Binder design against a Fido domain-containing protein from Actinomycetes

Target sequence: MIWTPEIIDIFRTYAAIYPEHPEVRDTGLLQSSVDRPRTTLFGTEQYPSIHDKAASILDSFCRNYSLVDGNKRCAWIAVELIYFRNLGAIWVAGDVAAYDLVIRASDSHLDVSDIAHDLRAGFSQTQS

Starting binder sequence: SKKLREKARIFAIRITSRQKTFDKLMKGDDDPVDFYESEEDLEEFVEFLYEMLKDSDDDDDDDE

A model of the two together, with the target as the first chain:
């Protein structure tokens, strides 16, 4: 089974990096963002691959504004946790490429499949 | 295990560094947020990540 984070996983990671704490604007949207990777319709997973799951949670955090501030921060934290926990993989495409992907996702220039494609290309360390 | 803790340590260092770069890029040169990174803060983060990884079962141990 592919692991995906809960709110507590994301927020504890956030708190370990940043001196401030996330302030929640909408708890329902926050939970919905975290749940999206596990969405099934008629018994079929809507985001079956690791790449699809990471893209779906990134997209939701970037669009839903569930937090007062830090939505992009949490979006990328969630992606990194998914690849690390499931594959031991790290992002290797560089910091600017990661930032650019988050910005493009936030501006609605990419759909989930586009995001998944770019994530797959940038996370390739555990290649075997 | 020691291998698992080392993986957690590498991840903690890299994600922290990347998030610093994110903040610089988002805010430009105006006033990036200072991150207090002490050895104690890093070790606390590593322990959290290690506990997260440990739940995925680690069969790296041969019984000594």
């Amino acid at each position: 089974m592919i692991w995906t984070p809960e709110i507590i996983d994301i927020f504890r990671t956030y708190a370990a990096i940043y001196p401030e704490h996330p302030e929640v604007r909408d708890t329902g949207l926050l939970q919905s963002s975290v749940d999206r990777p596990r969405t099934t319709l008629f018994g079929t997973e809507q985001y079956p691959s690791i790449h699809d799951k990471a893209a779906s949670i990134l997209d939701s955090f970037c669009r839903n504004y569930s937090l007062v501030d830090g939505n992009k921060r949490c979006a990328w934290i969630a992606v990194e946790l998914i690849y690390f926990r499931n594959l031991g993989a790290i992002w290797v495409a560089g910091d600017v490429a990661a930032y650019d992907l988050v910005i493009r996702a936030s501006d609605s220039h990419l759909d989930v499949s586009d995001i998944a494609h770019d994530l797959r290309a940038g996370f390739s360390q555990t290649q075997s | 295990s020691k291998k698992l803790r080392e993986k957690a340590r590498i991840f903690a260092i890299r994600i922290t560094s990347r998030q610093k770069t994110f903040d610089k890029l988002m805010k430009g040169d105006d006033d990036p947020v200072d991150f207090y990174e002490s050895e104690e803060d890093l070790e606390e983060f590593v322990e959290f990540l290690y506990e997260m990884l440990k739940d995925s079962d680690d069969d790296d141990d041969d019984d000594e």

Every effect reported here rests on how a structure prediction model scores the interface, so structures and outcomes alike are computed rather than measured.

1. The binder swaps are Q to Y at position 19 and L to V at position 49. Q19 lies against target I17 and hydrogen-bonds to Y18, while L49 grazes target L81. The variant ranks far worse than the starting design, which remains the incumbent. No reliable pose emerges, so contacts cannot explain the drop.

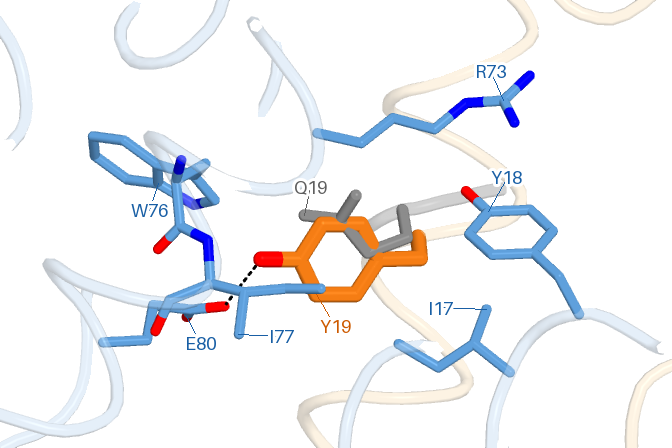
Q to Y at position 19 near target I17 and Y18, with the old side chain gray, the new one orange and target residues blue. These views use one predicted model apiece and draw its polar contacts as dashes; the discussion ignores those that don't recur across predictions.

2. Next come M to E at position 26 and L to I at position 53. M26 rests on target K72 and Y99, and L53 on target F84. This variant scores above the incumbent and replaces it. E26 forms a salt bridge with target K72 and a hydrogen bond with Y99, while I53 adds contact with target R85. Either the polar pairing or the extra packing could be responsible.

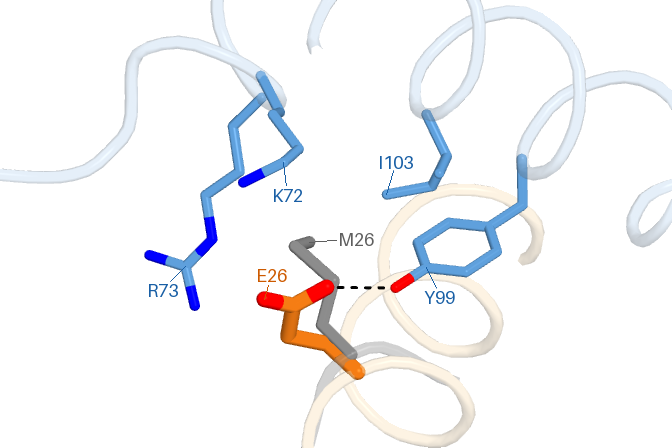
M to E at position 26, with target K72 and Y99.

3. The swaps are T to V at position 21 and F to H at position 45. T21 hydrogen-bonds to target D95, and F45 covers target T13 and A16. Predicted binding is far weaker. Valine lacks the hydroxyl for that bond, and the more polar H45 touches only A16. Both losses may matter.

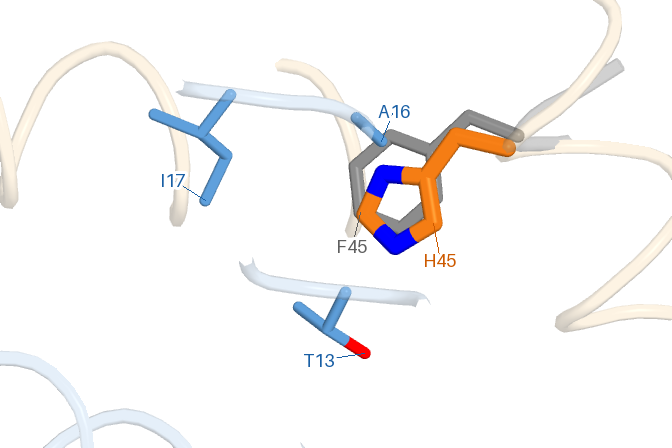
F to H at position 45, with target T13, A16 and I17.

4. The first helix takes K to M at position 7 and T to K at position 21. K7 hydrogen-bonds to the backbone of target Q127, and T21 to target D95. The ranking is about the same, and the incumbent stays. M7 meets target G88, and K21 touches D95 without a salt bridge. Neither original hydrogen bond appears essential.

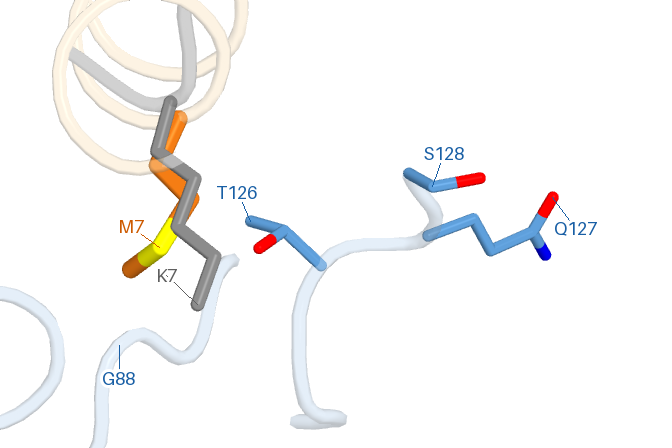
K to M at position 7, with target G88 and Q127.

5. This variant combines F to I at position 22 with E to Y at position 26. F22 sits against target W76, A98 and Y99, while E26 bonds to target K72 and Y99. It scores about level with the incumbent and is not kept. I22 retains only Y99, but Y26 spreads over target K72, Y99 and I103, perhaps making up for the lost ring.

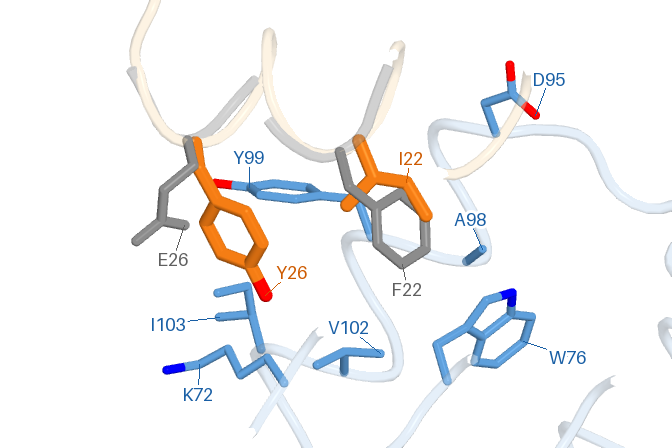
F to I at position 22 and E to Y at position 26, with target K72, W76, Y99 and I103.

6. The swaps are F to A at position 11, S to I at position 38 and S to A at position 56. F11 touches target E80, L81 and F84, S38 has no lasting contact, and S56 hydrogen-bonds to target R85. The variant ranks better and becomes the incumbent. A11 still touches F84, A56 rests on R85, and binder Q19 gains contacts with target Y18, R73 and I77, although binder I15 loses target I17 and I77. Removing bulk may let the first helix settle differently, but no swap is tested alone.

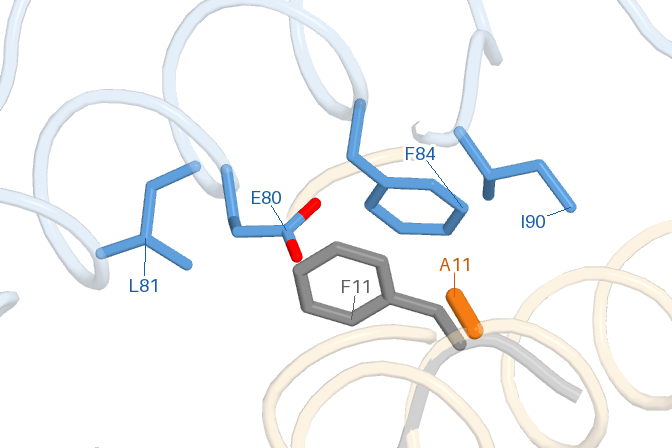
F to A at position 11, with target E80, L81 and F84.

7. Now D to G at position 41 accompanies F to Y at position 48. D41, in a loop, skims target A16, while F48, in the third helix, lies on target D9 and R12. Predicted binding is stronger, and both swaps carry forward. Y48 keeps R12 and hydrogen-bonds to the side chain and backbone of D9. The added hydroxyl plausibly helps, though glycine may also ease the loop.

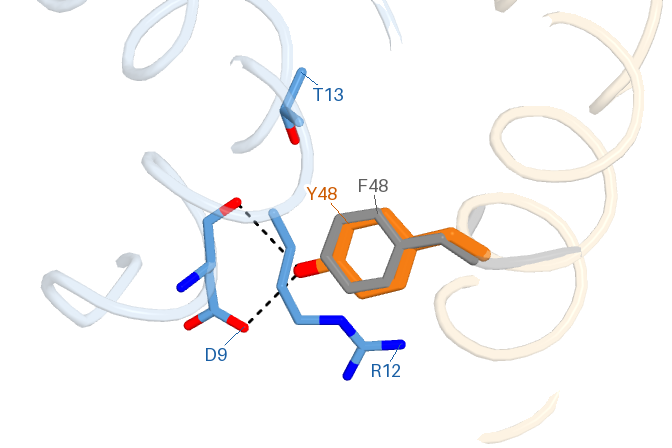
F to Y at position 48, with target D9 and R12.

8. The binder receives R to W at position 18 and D to G at position 62. R18 lies against target W76 and W91 and forms salt bridges with E80 and D95, while binder D62 has no stable partner. The result scores below the incumbent. W18 reaches target A98 and V102 and bonds to the D95 backbone, but this apparently cannot replace a positive charge between acidic residues.

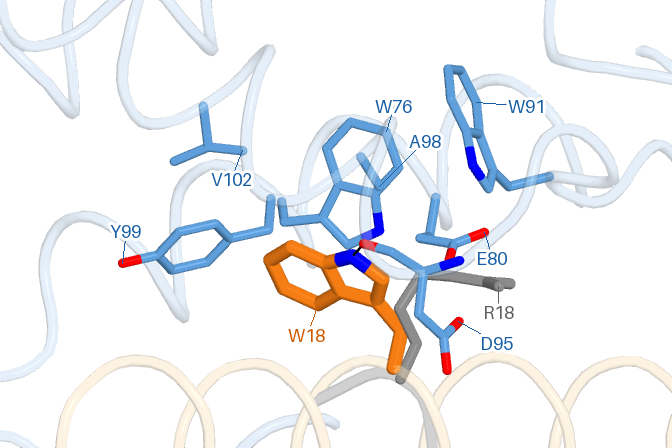
R to W at position 18, with target W76, E80 and D95.

9. The swaps are I to E at position 15, F to V at position 45 and I to Y at position 53. I15 touches target E80, F45 spans target T13, A16 and I17, and I53 meets target F84. The variant ranks far worse. E15 puts a negative charge beside E80, V45 keeps only A16, and Y53 adds target G88. Repulsion and lost packing are both likely costs.

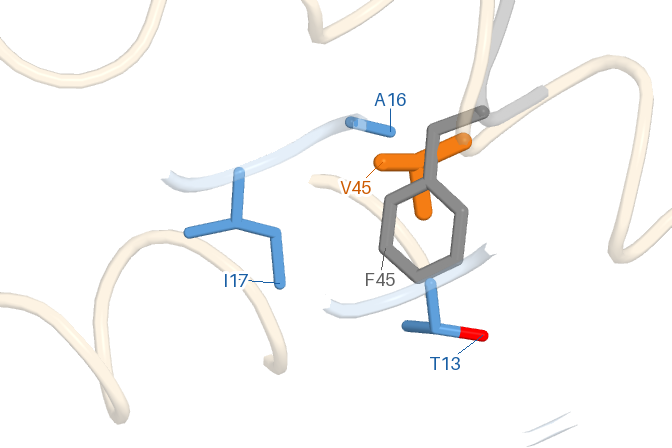
F to V at position 45, with target T13, A16 and I17.

10. The third helix takes F to Y at position 45, I to V at position 53 and D to M at position 55. F45 covers target T13, A16 and I17, I53 touches target F84, and D55 brushes target R85. Predicted binding is weaker. Y45 hydrogen-bonds to T13 but loses I17, V53 keeps F84, and M55 finds no lasting partner. The patch facing position 45 may prefer a wholly nonpolar ring.

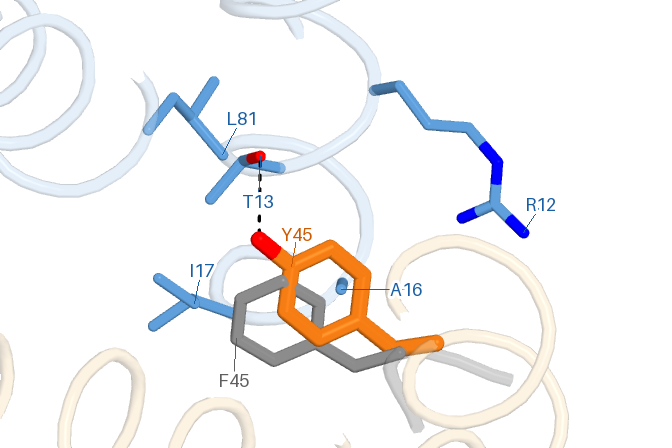
F to Y at position 45, with target T13, A16 and I17.

11. This variant has T to S at position 21, L to F at position 25 and D to E at position 62. T21 bonds to target D95, L25 rests on target Y99, and D62 makes no consistent contact. The ranking hardly moves, so the incumbent stands. S21 preserves the bond, and F25 adds target D95 and V96, extra contact that seems to bring little.

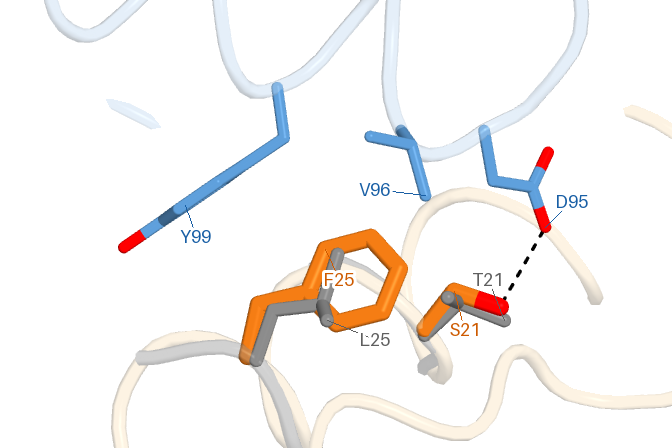
T to S at position 21 and L to F at position 25, with target D95, V96 and Y99.

12. The swaps are F to V at position 22, E to F at position 26 and G to M at position 41. F22 contacts target W76, A98 and Y99, E26 bonds to Y99, and G41 grazes target A16. The variant scores far below the incumbent. F26 packs broadly, but V22 keeps only Y99 and M41 has no stable contact. Binder R18 also loses its bridge to target E80. Since similar swaps are tolerated in variant 5, the still smaller valine or the loss of the loop glycine may make the difference.

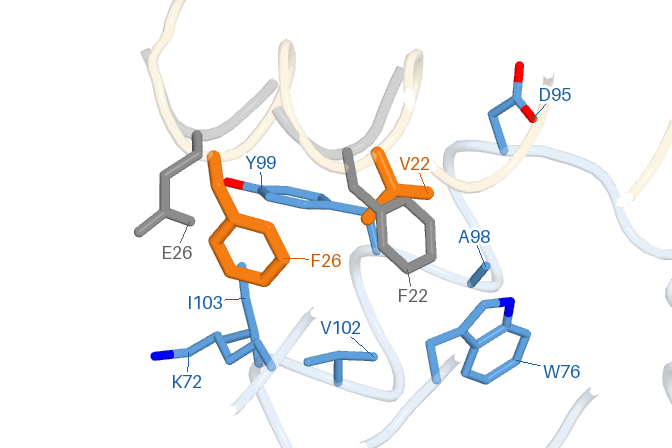
F to V at position 22 and E to F at position 26, with target W76, Y99 and V102.

13. Here K to M at position 7 joins D to N at position 23 and Y to S at position 48. K7 only skims the target, D23 pairs with target Y18 and R73, and Y48 engages target D9 and R12. This ranks worse. M7 stays peripheral, N23 makes just a hydrogen bond to R73, and S48 scarcely reaches R12. Losing the salt bridge, the tyrosine contacts or both probably explains it.

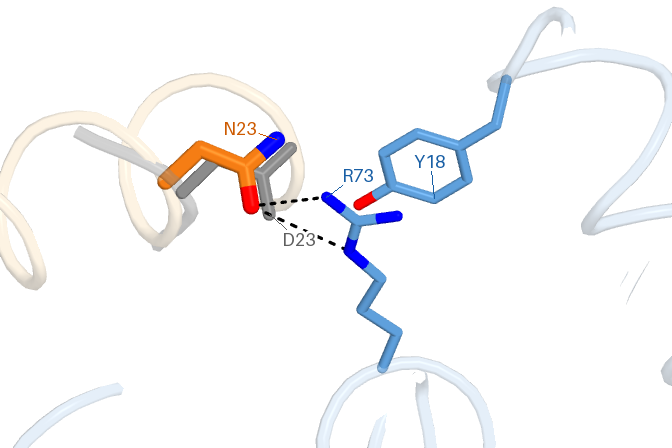
D to N at position 23, with target Y18 and R73.

14. The swaps are Y to F at position 48 and D to F at position 59. Y48 hydrogen-bonds to target D9, and D59 forms a salt bridge with target R85. Predicted binding is essentially unchanged, and neither swap is kept. F48 lies on target D9 and R12, while F59 brushes target N86. The lost polar contacts appear dispensable here.

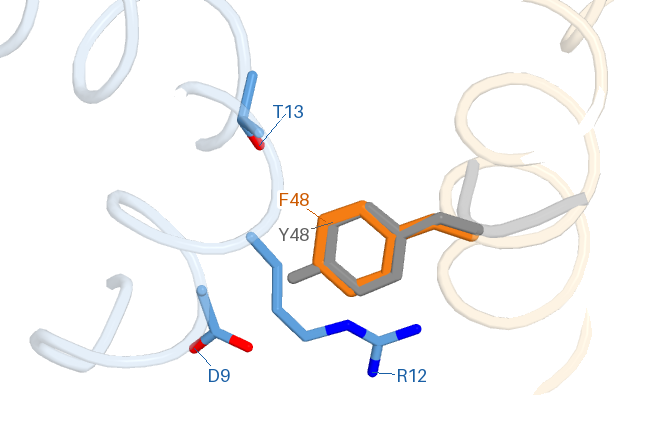
Y to F at position 48, with target D9 and R12.

15. Y to F at position 48 returns, now with G to A at position 41. Y48 bonds to target D9, and G41 lightly touches target A16. The pair scores below the incumbent. F48 packs as in variant 14 and A41 still grazes A16, so contacts do not explain the difference. The comparison points to position 41, where the loop may need glycine's backbone freedom.

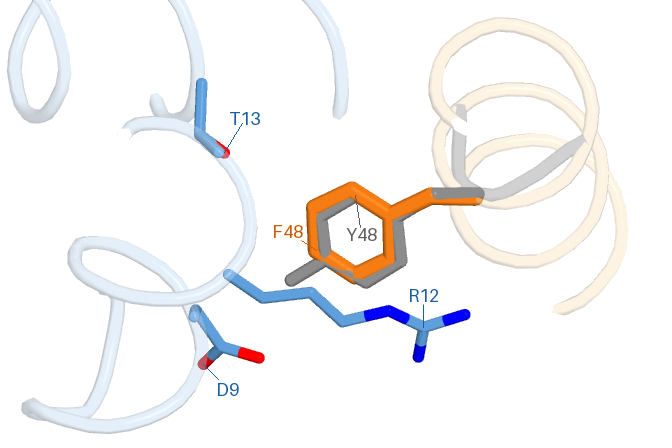
Y to F at position 48, beside target D9, R12 and T13.

16. The binder takes I to E at position 15, R to H at position 18 and G to Q at position 41. I15 touches target E80, R18 bridges target E80 and D95, and G41 skims target A16. Predicted binding is much weaker. E15 again sits by a like charge, H18 hydrogen-bonds to D95 without either salt bridge, and Q41 has no lasting contact. A poorer charge match is a likely cause, perhaps compounded by losing glycine.

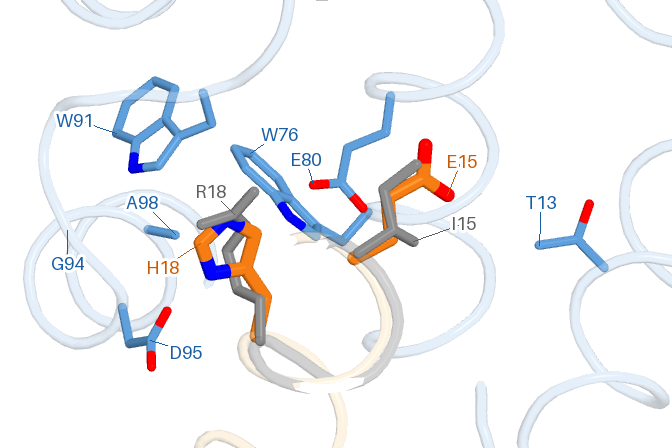
I to E at position 15 and R to H at position 18, with target E80, W91 and D95.

17. The swaps are L to V at position 49 and I to L at position 53. Both old residues rest on target F84. The variant ranks far worse. Both new ones still touch F84, but binder M52 loses target W3 and its backbone bond to R85. Altered branching may shift the third helix. V49 is suspect because it also appears in variant 1, though it is never isolated.

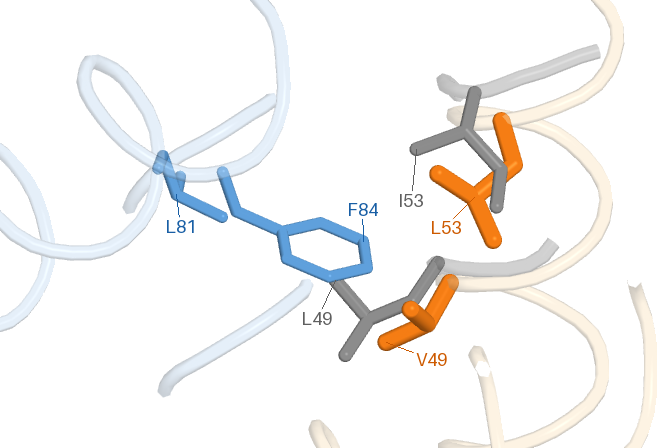
L to V at position 49 and I to L at position 53, with target L81 and F84.

18. This variant carries A to G at position 8, Q to M at position 19 and D to E at position 55. A8 and D55 graze target F84 and R85 respectively, while Q19 hydrogen-bonds to target Y18 and the R73 backbone. It scores about even with the incumbent, which stays. G8 and E55 make little contact. M19 keeps a backbone bond to Y18 and lies among target I17, R73, W76 and I77, so packing may substitute for side-chain hydrogen bonds.

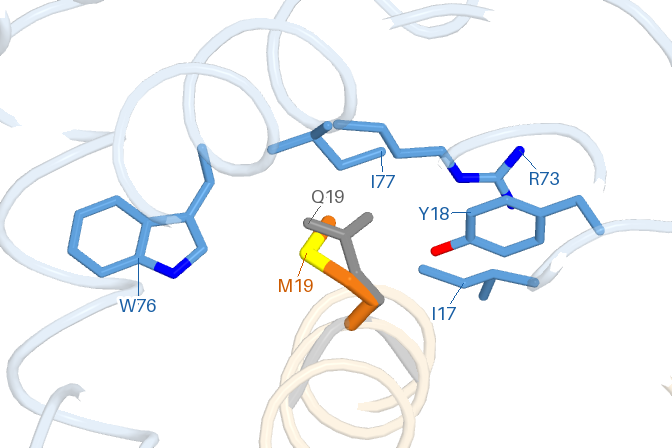
Q to M at position 19, with target Y18, R73, W76 and I77.

The best design is variant 7, which also carries the swaps of variants 2 and 6. It ranks far better than the start and has a confidently predicted interface.

Its sequence: SKKLREKARIAAIRITSRQKTFDKLEKGDDDPVDFYEIEEGLEEFVEYLYEMIKDADDDDDDDE

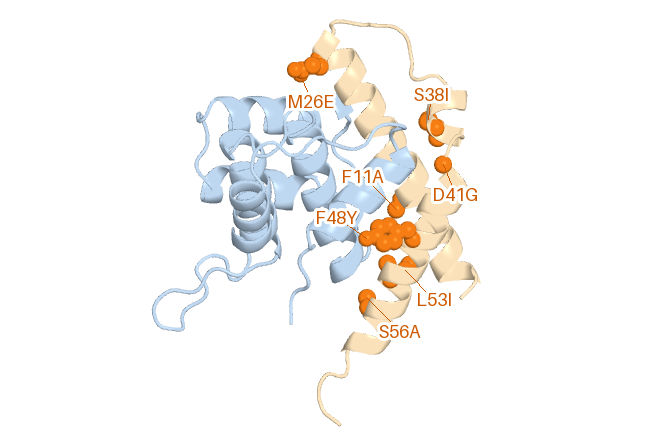
The final complex, with the target pale blue, the binder pale orange and side chains that differ from the start as orange spheres.

The predictions favor a binder that meets this target with its first and third helices, although grouped swaps make each preference an inference. In the first helix, they favor arginine at 18 between target E80 and D95, a nonpolar residue at 15, and glutamine or methionine at 19. Aspartate at 23 suits target R73, while phenylalanine at 22 and glutamate at 26 suit the surface around target Y99. A small residue suffices at 11.

In the third helix, they favor phenylalanine at 45 over target T13, A16 and I17, an aromatic ring at 48 by target D9 and R12, and binder L49, M52 and I53 around target L81, F84 and R85. Glycine is preferred at loop position 41. The changes to avoid are those seen in lower-ranked designs: a negative charge at 15, loss of the positive charge at 18, tyrosine at 19, smaller or more polar residues at 45, and valine at 22 or 49.